Nanobody design against a periplasmic heavy metal sensor from Rhodobacterales

Target sequence: MSHNLLKTLCLSAALLAGPALAEDAKPGEPPLPAYALILPANLPHVMRVILDHRQDLGLSAEQEAEVDAIMAEVPGKIRPVFEKARAAEIAIADDVMAGRNLEGIPARLDELQTLKREAADIHVACVTRVRAMLTPEQYARVLELSGHAGKGD

Starting nanobody sequence: QVQLVESGGGLVQAGGSLRLSCAASGFTVNDAIMRWYRQAPGKEREWVAAILRNTDRTYYADSVKGRFTISRDNAKNTVYLQMNSLKPEDTAVYYCNVLIDRGRGGFDEYWGQGTQVTVSA

Here is the predicted structure of the unmutated complex.
């Protein structure tokens, strides 16, 4: 069973890439998430914050049903995109380092960027949907818990 | 201990109908988010439909909306996918899926083994 995958499915480039991601930024080369080119990089994983802090947020029955709806739909859309992008990243890197199949690399990079754009679109739509379902006070609390206090103003 | 067993797949002509069943054990289907996915040859697994816990609220992928219906029979602990107006592009292995809310830390996910649906032109 992939318990950890579900807990991160709305978006968790930080969890998929390990703890050295965005939090450990170095001058000139921050340790970006595994999908760091999935824009925008600083957009928080709001569904994970909600799931981890449910009691603290005081969600209504209607809001809990929307959490259920998001969980029913969104992770299933984004997970195959992440898996395909990760596989492409690994395969492209291996071939480049070995000097193999170099003529095909530009086309495979184009495909990889398409996959990353798909993931970004889904991530933005998920955050937008969460923002629309929460009260301004709840949303401000979610941003605070994610380390982005005041950014919802 | 959580198990999902799909049945009802088969060969059907375009325009036809088929009903898939998902018998669940180890949990109560009304307490979980039940979903259907499908995977066509050479493609990624895609979400098809969901029915939410404790309500009859349902959601569908755009590609099946108006043709497919997800439903639940609590007495049999079973979820169904009624597929009408089938098209060759509906050909896939269909998987039952469940999200079980564990509270803090989110949902656990389980999969069935799948049932083949083939829609001939």
């Amino acid at each position: 069973m992939s318990h950890n995958l579900l807990k991160t499915l709305c978006l968790s480039a930080a969890l998929l890439a390990g703890p050295a991601l965005a939090e450990d930024a170095k001058p000139g080369e921050p340790p970006l998430p595994a999908y760091a080119l999935i824009l925008p990089a600083n957009l928080p994983h709001v569904m994970r914050v909600i799931l981890d802090h449910r009691q603290d947020l005081g969600l209504s029955a209607e809001q809990e049903a929307e959490v259920d709806a998001i969980m029913a739909e969104v992770p299933g859309k984004i997970r195959p995109v992440f898996e395909k992008a990760r596989a492409a990243e690994i395969a492209i890197a291996d071939d480049v380092m070995a000097g193999r199949n170099l003529e095909g690399i530009p086309a495979r990079l184009d495909e990889l960027q398409t996959l990353k754009r798909e993931a970004a679109d889904i991530h933005v739509a998920c955050v937008t949907r969460v923002r629309a379902m929460l009260t301004p006070e709840q949303y401000a609390r979610v941003l605070e818990l994610s380390g982005h206090a005041g950014k919802g103003d | 201990q959580v198990q999902l067993v799909e049945s009802g797949g088969g060969l059907v002509q375009a325009g036809g109908s088929l009903r898939l069943s998902c018998a669940a054990s180890g949990f109560t289907v009304n307490d979980a988010i039940m979903r259907w996915y499908r995977q066509a040859p050479g493609k990624e697994r895609e979400w098809v439909a969901a029915i939410l816990r404790n309500t009859d609220r349902t959601y569908y992928a755009d590609s099946v909306k108006g043709r497919f219906t997800i439903s639940r029979d609590n007495a049999k602990n079973t979820v169904y996918l009624q597929m009408n107006s089938l098209k060759p592009e509906d050909t896939a292995v269909y998987y039952c899926n469940v999200l079980i809310d564990r509270g803090r830390g989110g949902f656990d996910e389980y999969w069935g083994q799948g049932t083949q649906v083939t829609v001939s032109a």

The site was largely helical. In the starting complex, the nanobody's CDR1 and CDR2 lay against target Asp68, Ala69 and Ala72, while its framework covered Glu73, Gly76 and Pro80. CDR3 met target Leu6, Leu51, Arg54, Met71 and Arg79. Numbering runs sequentially along each chain and follows no antibody scheme.

All structures were computed, and every statement about binding is a prediction from a modelled interface, not a measurement.

Step 1. Carrying p.Ile33Lys in CDR1, the binder was predicted to be much weaker than the starting design. Ile33 had rested against target Asp68 and Ala72, whereas the lysine variant found no reliable pose. Despite the nearby acid, a flexible, charged chain was apparently a poor substitute for a compact hydrophobic one.

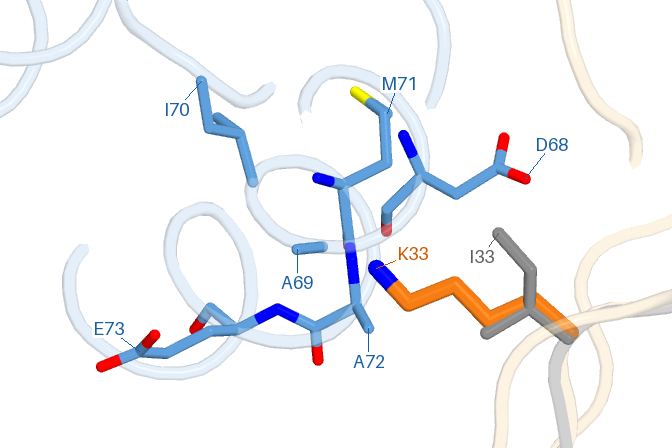
The p.Ile33Lys variant is overlaid on the earlier pose near target Asp68 and Ala72, with the old side chain gray, the new one orange and target residues blue. Only one of the repeated predictions is pictured each time, with dashes for its possible hydrogen bonds; the text follows the consensus of the predictions, so the two can differ.

Step 2. With p.Leu52Lys in CDR2, predicted binding fell sharply. Leu52 had lain against target Asp68 and Ala69, and with lysine the complex could not be modelled with confidence. Desolvating a charge against this shallow helical surface may have been too costly.

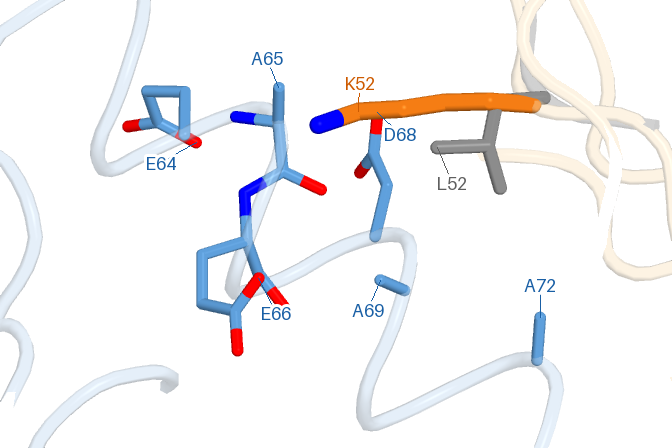
The p.Leu52Lys variant is overlaid on the earlier pose beside target Asp68 and Ala69.

Step 3. The CDR2 replacement p.Arg53Tyr gave a far looser binder in the model. Arg53 had leaned on target Asp68 and formed a salt bridge with it, although it also sat near the like-charged target Arg54. The tyrosine variant had no dependable pose, suggesting that the bridge outweighed any repulsion.

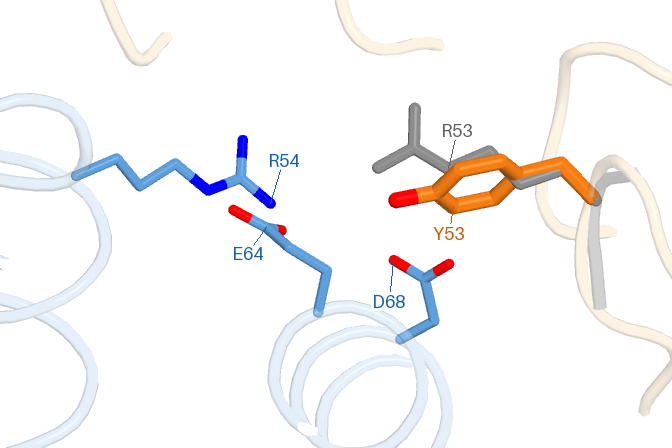
The p.Arg53Tyr variant is overlaid on the earlier pose near target Arg54 and Asp68.

Step 4. Owing to p.Leu52Phe, the modelled complex weakened greatly. Leucine's contacts with target Asp68 and Ala69 gave way to an uncertain pose. Phenylalanine preserved the hydrophobic character, so its larger, rigid ring was the likely difficulty.

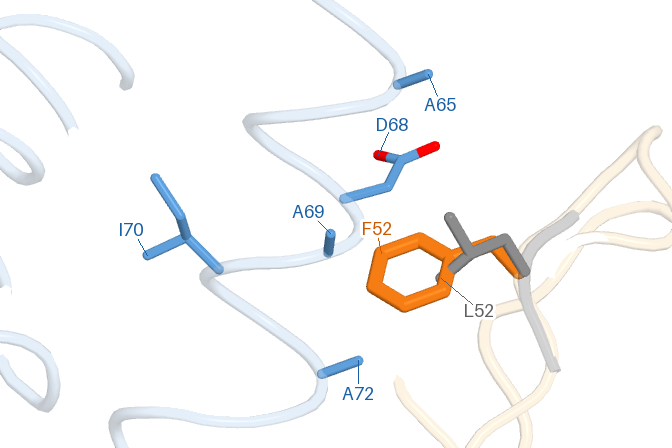
The p.Leu52Phe variant is overlaid on the earlier pose near target Ala65, Asp68 and Ala69.

Step 5. Carrying p.Phe107Trp in CDR3, the binder was expected to be much weaker than the working design. Phe107 had nestled against target Leu51 and Met71, but the tryptophan variant lacked a convincing pose. The indole may have been too broad for this hydrophobic patch.

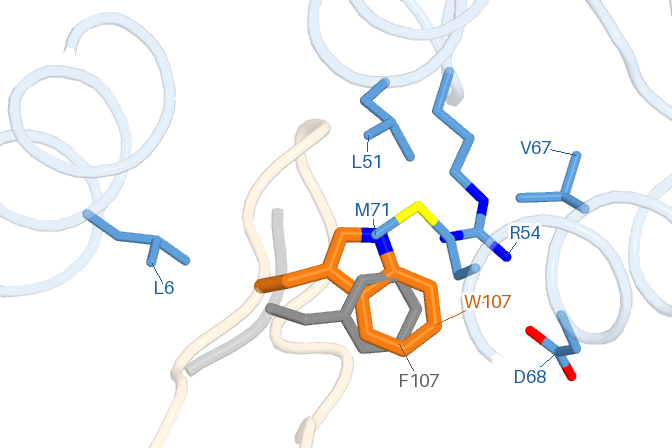
Replacement p.Phe107Trp is shown with target Leu51, Val67 and Met71.

Step 6. With p.Asp108Tyr in CDR3, predicted binding stayed about level. Asp108 had only grazed target Leu6, and tyrosine made no lasting contact, so little seemed to depend on this side chain. The starting sequence remained the working design.

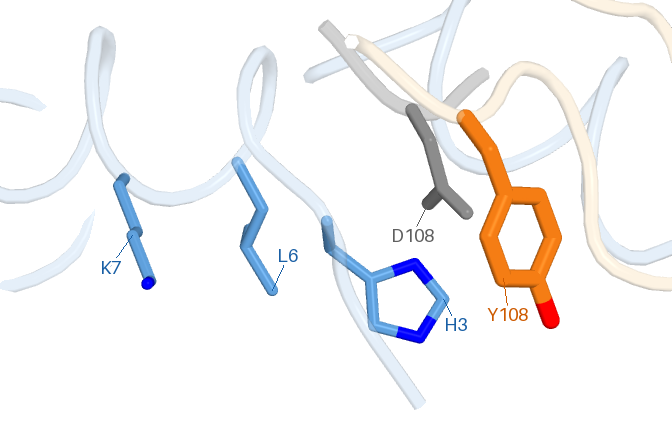
Replacement p.Asp108Tyr is shown with target His3, Leu6 and Lys7.

Step 7. The replacement p.Arg35Leu, at the end of CDR1, gave a tighter binder in the model and became the working design. Arg35 had touched target Ala72 and hydrogen-bonded to the backbone of Met71 and Ala72; leucine kept only the packing on Ala72. Elsewhere, binder Tyr59 gained contact with target Glu73 as binder Trp47 lost it. A nonpolar side chain plausibly suited the alanine surface better, since backbone hydrogen bonds may not repay the cost of burying a charge.

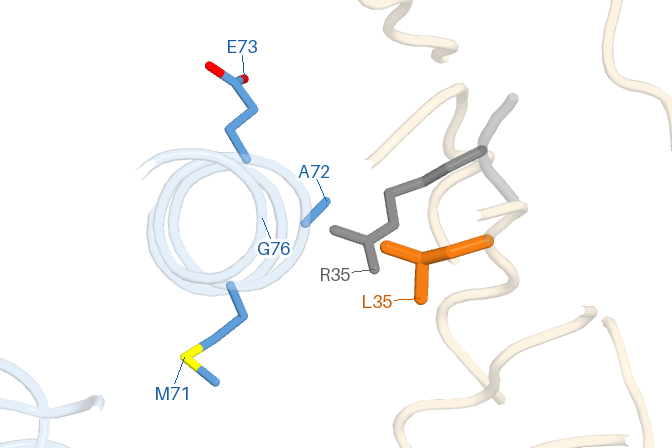
Replacement p.Arg35Leu is shown with target Met71, Ala72, Glu73 and Gly76.

Step 8. Owing to p.Phe107Leu, the complex was predicted to weaken severely. The ring had covered target Leu51 and Met71, and with leucine no trustworthy pose emerged. Hydrophobicity alone seemed insufficient, perhaps because leucine lacked the ring's reach and flat face.

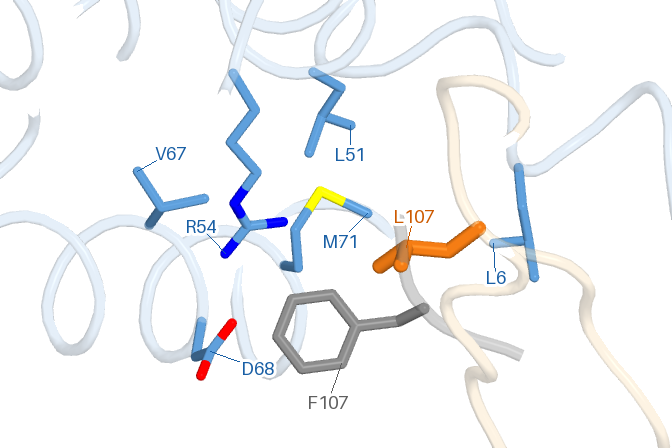
Replacement p.Phe107Leu is shown with target Leu51, Val67 and Met71.

Step 9. Carrying p.Arg53Asn, the binder was predicted to be far weaker than the working design. Short, neutral asparagine could not reproduce the salt bridge to target Asp68, and its variant had no well-defined pose. As with tyrosine, the result pointed to a need for arginine's positive charge and length.

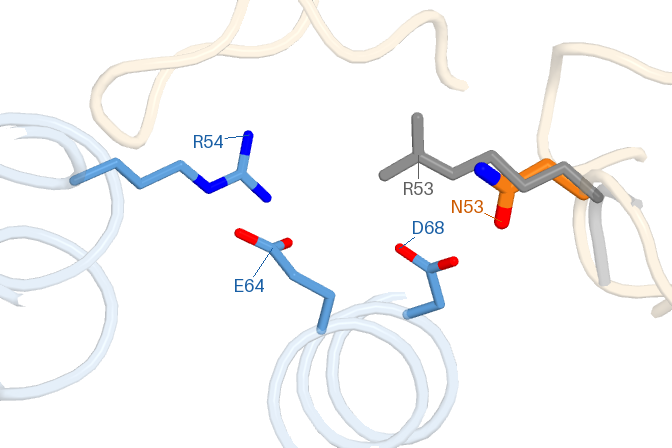
The p.Arg53Asn variant is overlaid on the earlier pose near target Arg54, Glu64 and Asp68.

Step 10. With p.Phe107Tyr, computed binding was essentially unchanged, and phenylalanine was retained. Tyrosine preserved the packing on target Leu51 and Met71, reached Val67, and hydrogen-bonded to Arg54 and Asp68. A six-membered ring appeared to be what mattered; the new hydrogen bonds may merely have replaced those made with water.

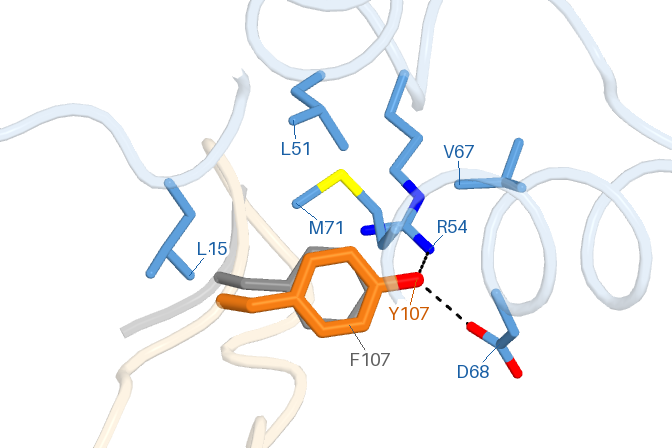
Replacement p.Phe107Tyr is shown with target Leu51, Arg54, Val67, Asp68 and Met71.

Step 11. The replacement p.Ile33Tyr yielded a much looser binder in the model. In the working design Ile33 lay against target Asp68, while the tyrosine variant could not be placed reliably. Taken with the lysine result, this suggested little room for a longer or more polar side chain.

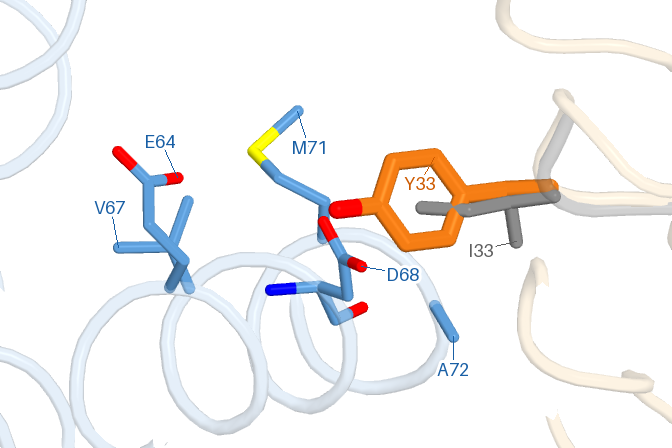
The p.Ile33Tyr variant is overlaid on the earlier pose near target Asp68, Met71 and Ala72.

Step 12. Owing to p.Leu52Ile, the modelled complex strengthened, and the replacement joined Leu35 in the working design. Leucine had touched target Asp68 and Ala69, whereas isoleucine touched Ala65 and Asp68. Binder Trp47 also regained target Glu73, and binder Arg57 formed a salt bridge with target Glu62. Moving the branch closer to the backbone may have let CDR2 seat better, although the local fit and the added contacts could not be credited separately.

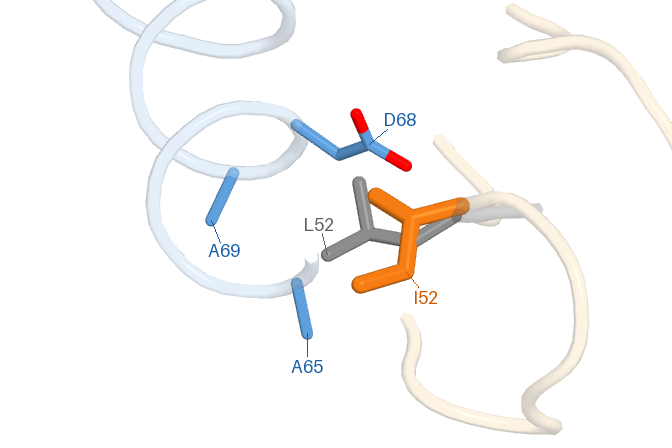
For p.Leu52Ile, the old binder is overlaid on the new pose beside target Ala65, Asp68 and Ala69.

Step 13. Carrying p.Phe107Asn, the binder was expected to be far weaker than the working design. No credible pose replaced the one with phenylalanine on target Leu51 and Met71. A small polar amide presumably offered that nonpolar patch neither the shape nor the chemistry it needed.

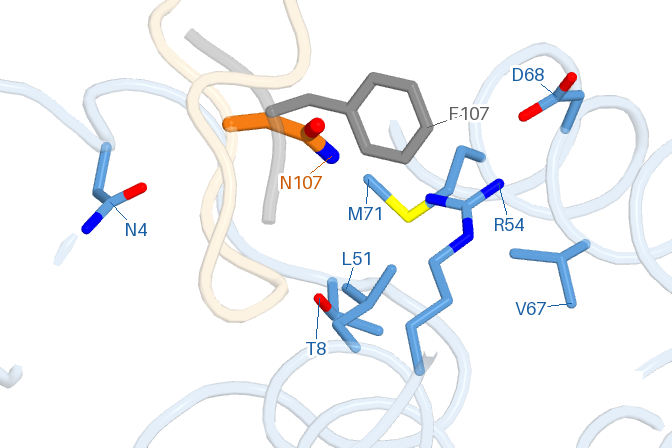
Replacement p.Phe107Asn is shown with target Leu51, Val67 and Met71.

Step 14. With p.Gly103Arg in CDR3, predicted binding held roughly steady, and glycine stayed. Gly103 had made no persistent contact. Arginine formed a salt bridge with target Glu64 but also pressed against the positively charged target Arg54, so attraction and repulsion may have cancelled.

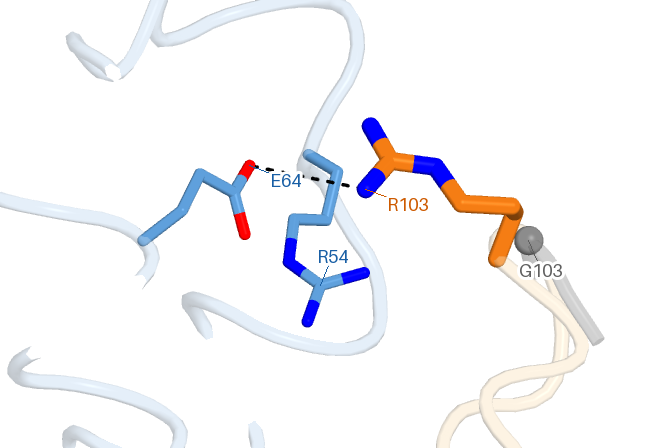
Replacement p.Gly103Arg is shown with target Arg54 and Glu64.

Step 15. The CDR2 replacement p.Asp56Ser gave a binder modelled as about as tight as the working design, and it was not kept. Neither residue engaged the target consistently, which probably explained why removing the charge mattered so little.

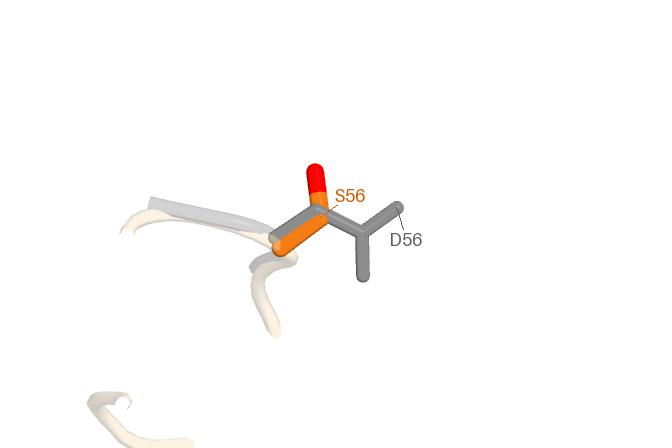
Replacement p.Asp56Ser is shown with no target residue close enough to draw.

Step 16. Owing to p.Glu109Gln in CDR3, the predicted complex weakened markedly. Glu109 had formed a salt bridge with target Arg79; glutamine lost it and only brushed target Leu6. Because these side chains are nearly identical in size, the missing negative charge was the likeliest cause.

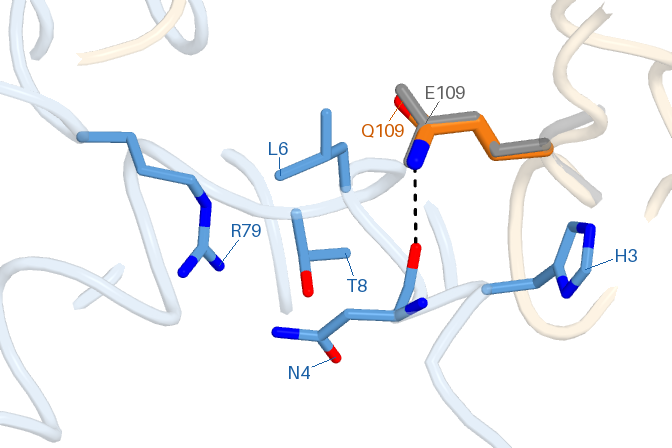
Replacement p.Glu109Gln is shown with target Leu6 and Arg79.

Step 17. Carrying p.Arg104Ser in CDR3, the binder was predicted to differ little from the working design, which kept its arginine. Arg104 had no stable partner, and serine merely skimmed target Leu51 and Asp52. The position appeared to be peripheral.

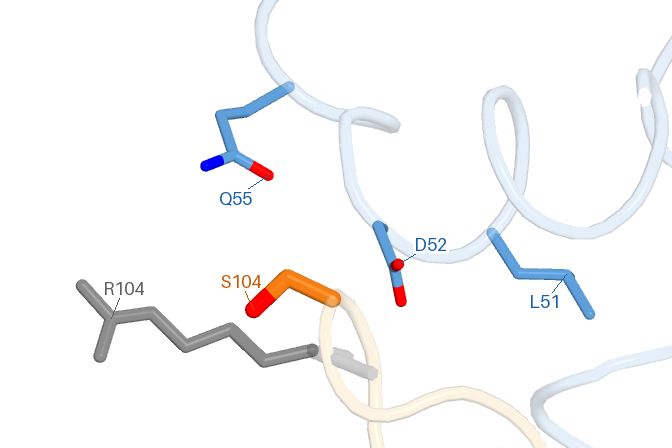
Replacement p.Arg104Ser is shown with target Leu51, Asp52 and Gln55.

Step 18. With p.Asn30Asp in CDR1, computed binding stayed about the same, and the replacement was not adopted. Neither side chain held any contact with the target. In the framework, binder Glu44 gained a salt bridge to target Lys84 and shed its like-charge approach to Glu83, without evident benefit.

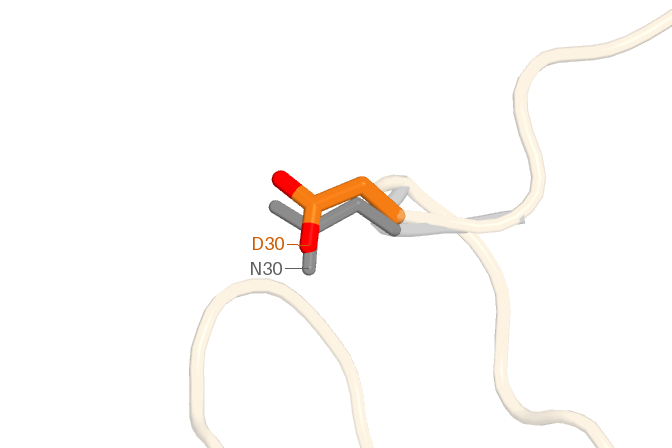
Replacement p.Asn30Asp is shown with no target residue close enough to draw.

The best design overall combined p.Arg35Leu and p.Leu52Ile. It was predicted to bind far better than the starting nanobody, although confidence in its interface was only moderate.

Final nanobody sequence: QVQLVESGGGLVQAGGSLRLSCAASGFTVNDAIMLWYRQAPGKEREWVAAIIRNTDRTYYADSVKGRFTISRDNAKNTVYLQMNSLKPEDTAVYYCNVLIDRGRGGFDEYWGQGTQVTVSA

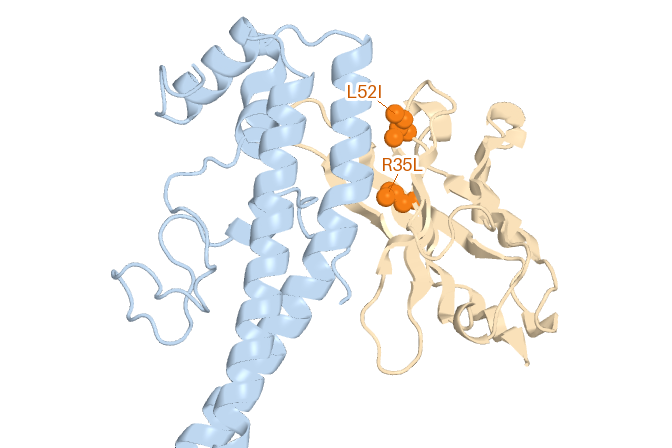
The whole final complex is shown with the target pale blue, the binder pale orange and the side chains changed by p.Arg35Leu and p.Leu52Ile as orange spheres.

For this target, the predictions favored compact aliphatic side chains along the helix face from Ala65 to Ala72: isoleucine at binder positions 33 and 52, and leucine at 35. They disfavored lysine and the aromatic residues tried at 33 and 52. The target's Leu51 and Met71 patch called for phenylalanine or tyrosine at binder position 107, with tryptophan, leucine and asparagine all faring poorly.

The predictions also favored preserving the charge pairs of binder Arg53 with target Asp68 and binder Glu109 with target Arg79, and avoiding neutral replacements there. Binder Asp101 and Arg57 bridged to target Arg54 and Glu62, while binder Tyr37, Glu44, Trp47, Tyr59 and Leu99 supplied further packing, but none of these was varied. The replacements tried at binder positions 30, 56, 103, 104 and 108 made little difference. Overall, the predictions favored a close nonpolar fit flanked by matched charges, and extra polar contacts alone did not ensure a gain.